# Tuning an antibody Fv against a DUF1858 domain-containing protein

The target, a DUF1858 domain-containing protein: MTDEKITADMNIKEVIEKYPEVVSVFSKYSMGCVGCIAASFEKLKDIAAVHGTDVDSFVKDLNEAIQS

The starting Fv, with heavy (HC) and light (LC) chains each numbered sequentially: VH: QVQLQQPGAELVKPGASVKVSCKASGYNSLRYLLYWVKQRPGQGLEWIGRIIPVTDDINYNQKFKGKATLTVDKSSSTAYMQLSSLTSEDSAVYYCAITIPRINGFDSYWGQGTSVTVSS VL: DIVMTQSQKFMSTSVGDRVSVTCKASQNVGSYFAWYQQKPGQSPKALIYSASNRYSGVPDRFTGSGSGTDFTLTISNVQSEDLAEYFCQQSSSAPVTFGAGTKLELK

The two are predicted to dock like this:
Amino acid sequence: MTDEKITADMNIKEVIEKYPEVVSVFSKYSMGCVGCIAASFEKLKDIAAVHGTDVDSFVKDLNEAIQS
Amino acid sequence: QVQLQQPGAELVKPGASVKVSCKASGYNSLRYLLYWVKQRPGQGLEWIGRIIPVTDDINYNQKFKGKATLTVDKSSSTAYMQLSSLTSEDSAVYYCAITIPRINGFDSYWGQGTSVTVSS
Amino acid sequence: DIVMTQSQKFMSTSVGDRVSVTCKASQNVGSYFAWYQQKPGQSPKALIYSASNRYSGVPDRFTGSGSGTDFTLTISNVQSEDLAEYFCQQSSSAPVTFGAGTKLELK
Repeated sequence: MTDEKITADMNIKEVIEKYPEVVSVFSKYSMGCVGCIAASFEKLKDIAAVHGTDVDSFVKDLNEAIQS
Repeated sequence: QVQLQQPGAELVKPGASVKVSCKASGYNSLRYLLYWVKQRPGQGLEWIGRIIPVTDDINYNQKFKGKATLTVDKSSSTAYMQLSSLTSEDSAVYYCAITIPRINGFDSYWGQGTSVTVSS
Repeated sequence: DIVMTQSQKFMSTSVGDRVSVTCKASQNVGSYFAWYQQKPGQSPKALIYSASNRYSGVPDRFTGSGSGTDFTLTISNVQSEDLAEYFCQQSSSAPVTFGAGTKLELK
């Protein structure tokens, strides 16, 4: 059982606001501002699915980015 | 090269329901974020909600919960918005739109709109 | 809900001019902000995302600026085809909300 700070169900905007350092992970996966009309309420798992990205790898990278 | 086709007009009676279609053509268009917007003269644009077909996730503007129901038929590449218990306040043009992610930006496509008229 | 206010409903201009359309958010929306163009009888067209980034195919005479609560769409060297209504939109908090629009008219 992991005690991770970022989970797949979290809102994209809230994660970026709380942990600004994760922006580079979004760029690594070519995930700029997705769905500009509706981006603030999308879950991390949804943006990964839209891009065809493995959700577990994406979330893992996000948590690694905030551990320094 | 993505096209969203909507019927031009729907005439409906008060209290009835209407199901507005949005047929997507072009490469893989229903994978992405699809949303609906209401436009009344003088009222501007209102966001109704969005659906993510690849995950079946739906989010509604609280104002439209119980009024609008969003669905997708993937076999026909058609999104639907059903409006229930129609009143004159529902008379508007309704657009479907999608946003397609790119490496360094987005493409945005809109249907031409469906004019829904609720009259006795 | 976040209220988006476009204080000018109509603006008159001439071909070749520079015009600025403004929009104020009722609370800080960061850069989760977009501009749309709607020509008479047509659907909206996306112009600007993330406050300042042009969508593909949007002429560079359209410039978005601002962050937080105060945003501006500037059209330099206005062309006759720029006759349209312009809407601002925030996506910082659900529900997504739009301004009431600014109609740009040629003299």

All structures and binding outcomes here are computed predictions, not assay measurements.

## Around target Val50, Phe41 and Ile37

Does HC Thr55→Pro + HC Pro101→Asp improve complementarity at the interface? No, predicted binding worsens. In the starting design, HC Thr55 in CDR-H2 hydrogen-bonds to target Asp46, and HC Pro101 in CDR-H3 rests against target Val50 and His51. The variant cannot be placed reliably, so its contacts are unknown. Proline lacks threonine's hydroxyl, and aspartate would bring a charge to a largely nonpolar spot. Either could be responsible, and the starting design remains the current lead.

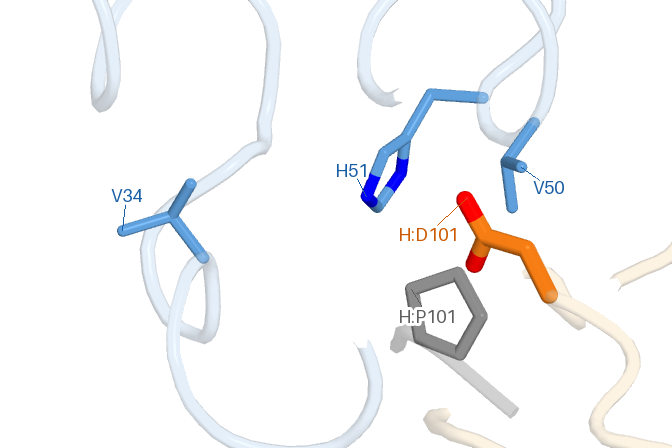
HC Pro101→Asp near target Val34, Val50 and His51, with the old side chain gray, the new one orange and target residues blue. In every panel, a dashed line is a polar contact in that particular model; the discussion ignores those that don't recur across predictions.

Does LC Ser93→His + LC Ala94→Pro weaken the interaction with the target? Yes, it is predicted to weaken it. These CDR-L3 residues only graze target Lys13 and Phe41, respectively, and the variant has no dependable bound structure. Such light contacts explain little. A bulkier side chain or a stiffer backbone may disturb the neighboring LC Ser91 and Ser92, which both hydrogen-bond to the target.

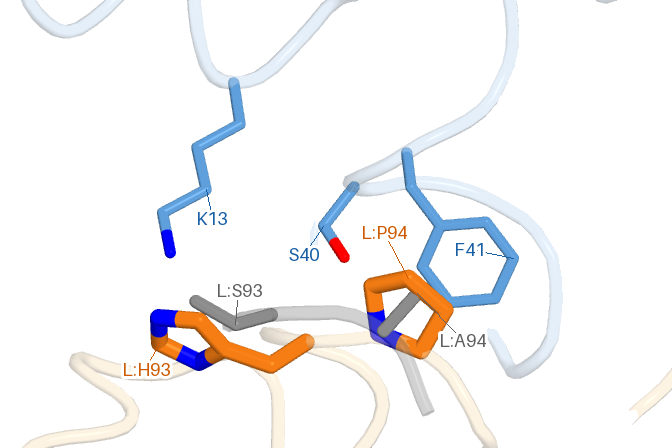
LC Ser93→His + LC Ala94→Pro beside target Lys13, Ser40 and Phe41.

How should the HC Thr99→Ile variant rank against the current lead? Below it, in predicted binding. HC Thr99 in CDR-H3 has no lasting contact with the target, yet with isoleucine there the binding position becomes uncertain. No lost contact accounts for this. The larger side chain may simply not fit among its present neighbors.

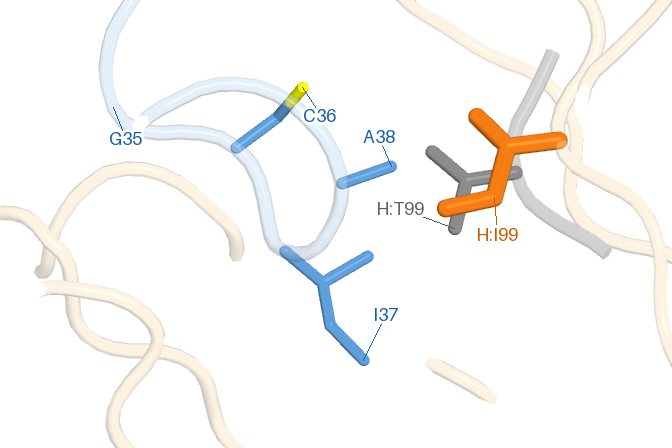
HC Thr99→Ile near target Gly35, Cys36, Ile37 and Ala38.

Does HC Tyr35→Arg hurt binding? Yes, it is expected to. HC Tyr35 in CDR-H1 lies against target Ile37, and the arginine variant yields no trustworthy complex. An aromatic ring suits a branched hydrocarbon neighbor, whereas arginine would probably have to bury its charge there without a partner.

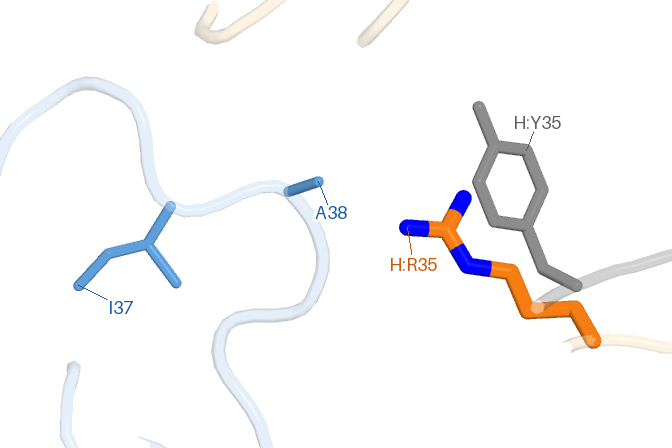
HC Tyr35→Arg beside target Ile37 and Ala38.

## The light chain along target Cys33 to Ser40

Does binding get worse or better with LC Ser50→Tyr? Most likely neither, according to the prediction. LC Ser50 in CDR-L2 brushes target Cys33 and Cys36, while the tyrosine settles against target Gly35. Elsewhere, LC Ser91 picks up target Ala39, and HC Phe106 loses target Cys33. The ring appears to rearrange the packing without improving it, and the edit is not kept.

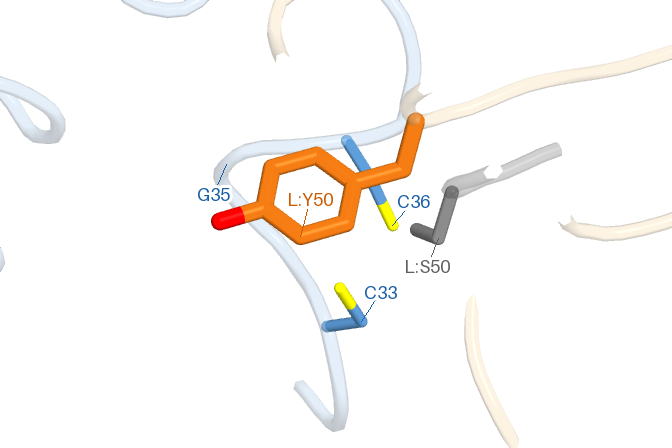
LC Ser50→Tyr with target Cys33, Gly35 and Cys36.

How does LC Ser91→Pro + LC Ser92→Gly look for binding? Poor; modelled binding deteriorates. In the current lead, LC Ser91 hydrogen-bonds to the backbone of target Cys36, touches target Ile37 and uses its own backbone to bond with target Ser40. The backbone of LC Ser92 bonds to target Lys13. No reliable arrangement emerges for the variant. Proline removes both a hydroxyl and a backbone NH, and glycine adds flexibility, so either might unsettle this CDR-L3 network.

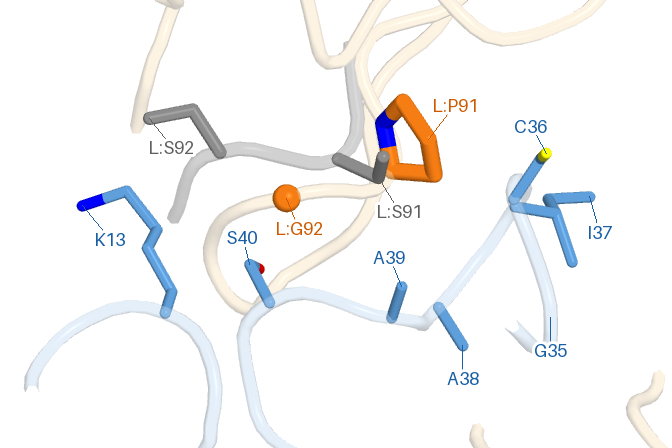
LC Ser91→Pro + LC Ser92→Gly, laid onto the earlier design's pose, along target Lys13 and Gly35 to Ser40.

Does LC Ser91→Asn alone improve the fit to the target? No, computed binding worsens, and again the placement is uncertain. Asparagine can still form hydrogen bonds, but it is larger than serine and holds its polar atoms farther out. Together with the proline design, this suggests that a small hydroxyl suits the close approach to target Cys36, Ile37 and Ser40. LC Ser91 stays.

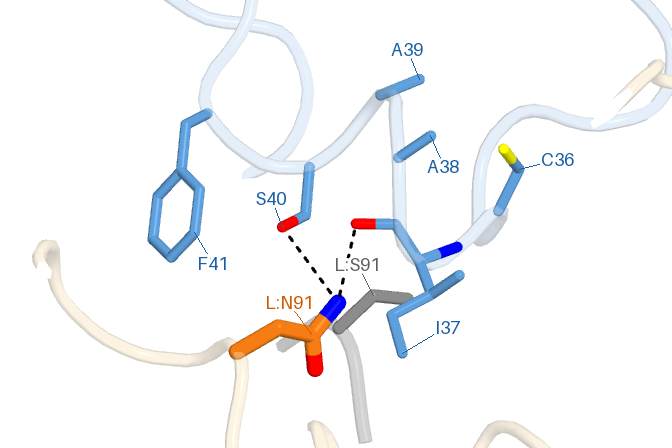
LC Ser91→Asn beside target Cys36 to Phe41.

## CDR-H3 and CDR-L3

Does HC Pro101→Leu + LC Ser92→Asp weaken the interaction? No, the interaction is predicted to tighten. HC Leu101 keeps proline's contacts with target Val50 and His51 and also reaches target Ile47, as befits a longer hydrophobic side chain. Where LC Ser92 had a backbone hydrogen bond to target Lys13, the aspartate lies against that lysine, forms a salt bridge with it and makes a backbone bond to target Ser40.

Elsewhere, HC Ile52 gains target Val50 and HC Phe106 gains target Ile37, while LC Tyr32 loses target Lys13. Both edits make chemical sense, but this design cannot divide the credit. It becomes the current lead.

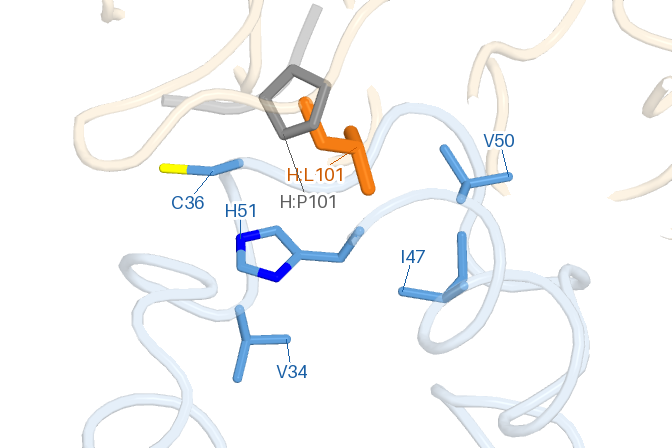
HC Pro101→Leu among target Val34, Cys36, Ile47, Val50 and His51.

Where should HC Asn104→Asp rank against the current lead? Level with it, in predicted binding. Neither side chain makes a persistent target contact from this CDR-H3 position. The added charge seems to have nothing to attract or repel, and the asparagine is retained.

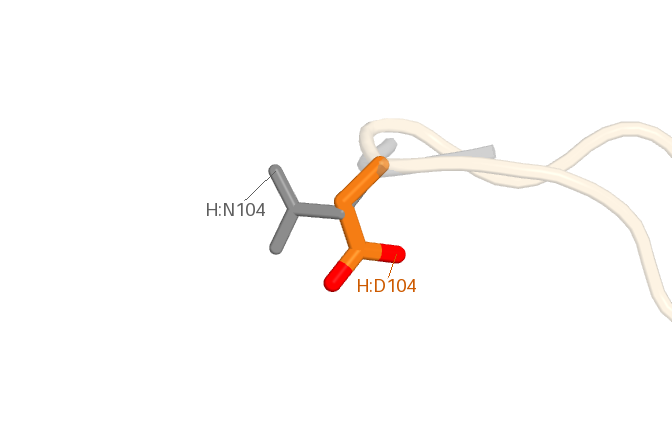
HC Asn104→Asp, with no target residue close enough to be drawn.

Does HC Ile103→Asn hurt binding? No, it is predicted to help. Both residues touch target Ser30, so the visible gains lie next door in CDR-H3. The backbone of HC Arg102 now hydrogen-bonds to target His51, and HC Asn104 meets target Ser30 and forms a backbone-to-backbone bond with it. A polar residue plausibly lets the loop settle closer to this polar patch. This design takes over as the current lead.

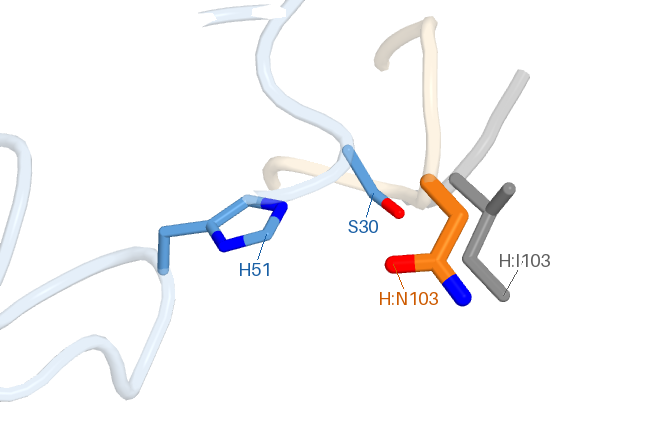
HC Ile103→Asn beside target Ser30 and His51.

## Near target Lys13, Phe41 and Ala49

Is binding worse or better with HC Asn59→Ser + LC Asp92→Ser? Most likely neither, as modelled. Shortening HC Asn59 in CDR-H2 removes a faint contact with target Phe41. The restored LC Ser92 gives up the salt bridge but hydrogen-bonds to target Lys13 through both side chain and backbone, and its backbone also bonds to target Ser40. LC Tyr49 loses target Cys36.

Hydrogen bonding may compensate for the missing charge. That hints that HC Leu101 supplied much of the earlier paired gain, though it is never tested alone. Neither serine is adopted.

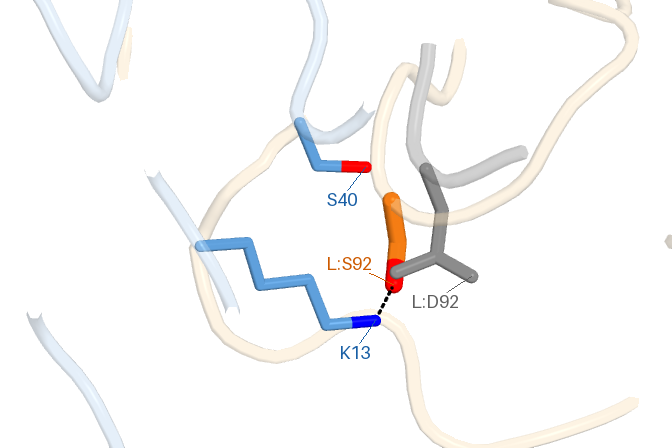
LC Asp92→Ser with target Lys13 and Ser40.

How does HC Arg31→Ser look for binding? Poor; predicted binding declines. HC Arg31 in CDR-H1 hydrogen-bonds to the backbone of target Ala49 and lies along target Val50 and Gly52. Serine keeps only the Val50 contact, and LC Ser50 also loses target Cys36. Arginine's long reach to the end of this target helix appears to matter, so it stays.

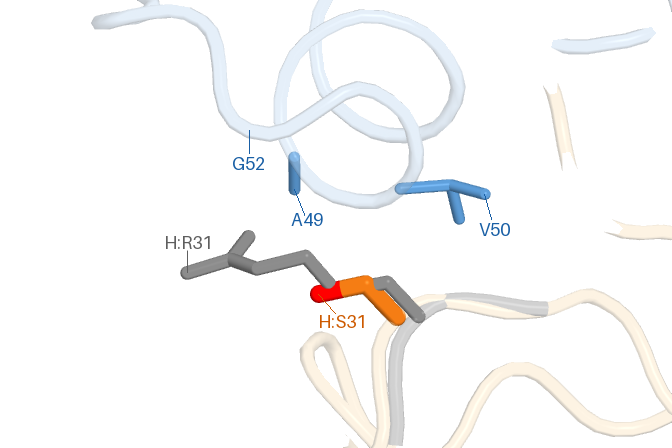
HC Arg31→Ser near target Ala49, Val50 and Gly52.

Does HC Asn59→Met improve complementarity with the target? Yes, computed binding improves. Methionine packs against target Phe41, which asparagine only skims and serine fails to hold. A long, flexible, nonpolar side chain is a natural partner for an aromatic ring. That contact seems to outweigh two losses, HC Ile52 with target Val50 and LC Tyr32 with target Lys13. The edit joins the current lead.

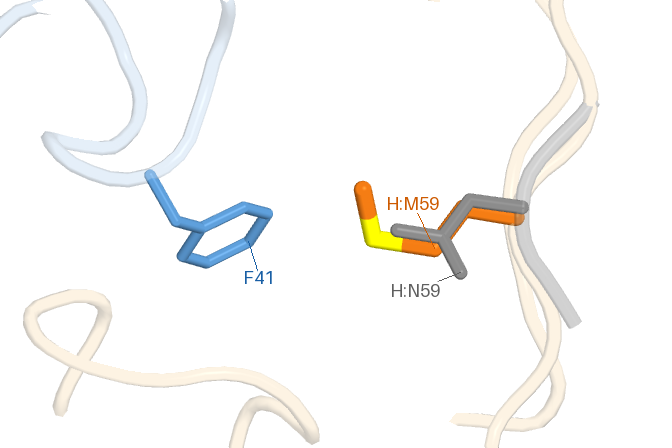
HC Asn59→Met beside target Phe41.

## CDR-H3 and CDR-L1

Does HC Thr99→Ile + HC Phe106→Met weaken the interaction? No, it is expected to tighten. HC Ile99 touches target Ala38, where threonine had no stable contact. HC Met106, also in CDR-H3, preserves phenylalanine's contacts with target Gly35 and Cys36 and adds Ala38. LC Tyr32 gains target Val34, and LC Asp92 gains a side-chain hydrogen bond to target Ser40. Both edits are carried into the current lead.

The same isoleucine lowered predicted binding in the starting design. Exchanging a rigid ring for flexible methionine may make room for it, although the other edits accumulated since then could also explain the reversal.

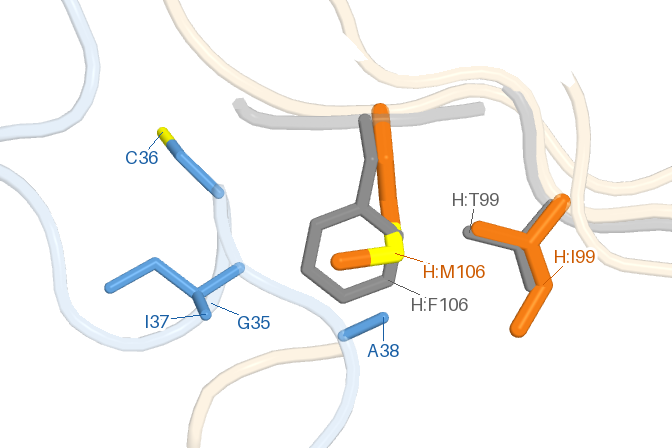
HC Thr99→Ile + HC Phe106→Met along target Gly35, Cys36, Ile37 and Ala38.

How should LC Phe33→Leu rank against the current lead? About level, by prediction. Neither residue at this CDR-L1 position holds a contact with the target. One hydrophobic side chain apparently serves as well as the other, and phenylalanine is kept.

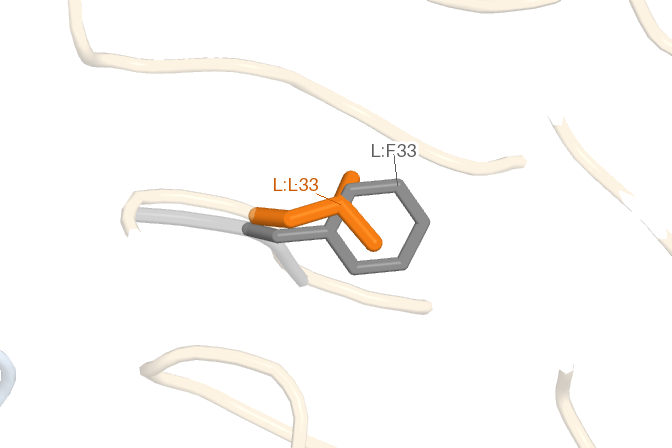
LC Phe33→Leu, with no target residue near enough to appear.

Does HC Arg102→Lys + HC Asn103→Asp hurt binding? No, predicted binding is essentially unchanged. HC position 102 bonds to target His51 through its backbone, which lysine does equally well. Like the asparagine in the current lead, HC Asp103 touches target Ser30 and hydrogen-bonds to target His51. These conserved contacts probably explain the tie, and the pair is not adopted.

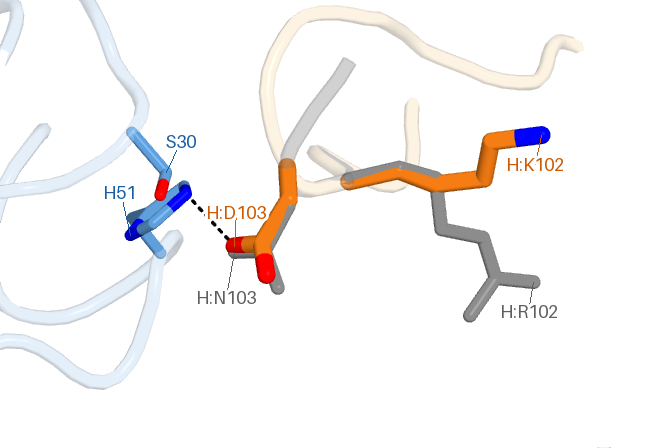
HC Arg102→Lys + HC Asn103→Asp beside target Ser30 and His51.

## The whole interface

The best design carries HC Asn59→Met + HC Thr99→Ile + HC Pro101→Leu + HC Ile103→Asn + HC Phe106→Met + LC Ser92→Asp. It is predicted to bind far better than the starting design, with a confidently modelled interface.

Its sequence: VH: QVQLQQPGAELVKPGASVKVSCKASGYNSLRYLLYWVKQRPGQGLEWIGRIIPVTDDIMYNQKFKGKATLTVDKSSSTAYMQLSSLTSEDSAVYYCAIIILRNNGMDSYWGQGTSVTVSS VL: DIVMTQSQKFMSTSVGDRVSVTCKASQNVGSYFAWYQQKPGQSPKALIYSASNRYSGVPDRFTGSGSGTDFTLTISNVQSEDLAEYFCQQSDSAPVTFGAGTKLELK

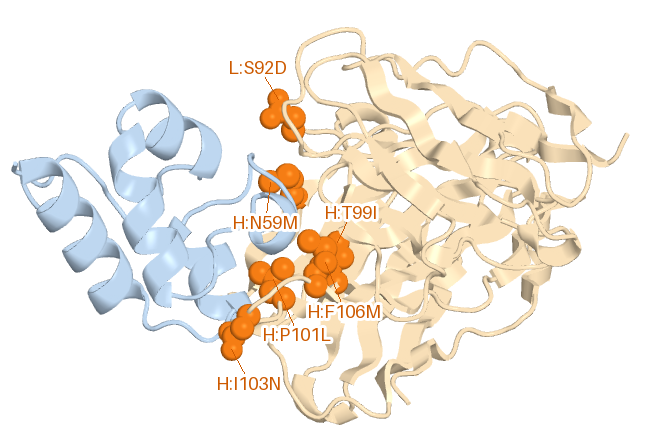
The final complex, with the target pale blue, the binder pale orange and side chains that differ from the start as orange spheres.

The predictions favor nonpolar side chains at three sites: HC Leu101 against target Ile47, Val50 and His51; HC Met59 against target Phe41; and HC Ile99 with HC Met106, as a pair, around target Gly35, Cys36 and Ala38.

Around these, they favor well-placed polar groups. HC Arg31 reaches the backbone of target Ala49, and asparagine or aspartate at HC position 103 meets target Ser30 and His51. A small serine at LC position 91 fits along target Ala38 to Ser40, while aspartate, or apparently serine, at LC position 92 engages target Lys13. HC Thr55 bonds to target Asp46 and HC Arg50 pairs with target Glu42, though neither is tested alone.

They argue against shortening HC Arg31, enlarging LC Ser91, putting arginine at HC position 35, or introducing HC Ile99 by itself into the starting design. The designs that add proline to CDR-H2 or CDR-L3, or aspartate at HC position 101, also fare worse in prediction, although each carries a second edit that may share the blame.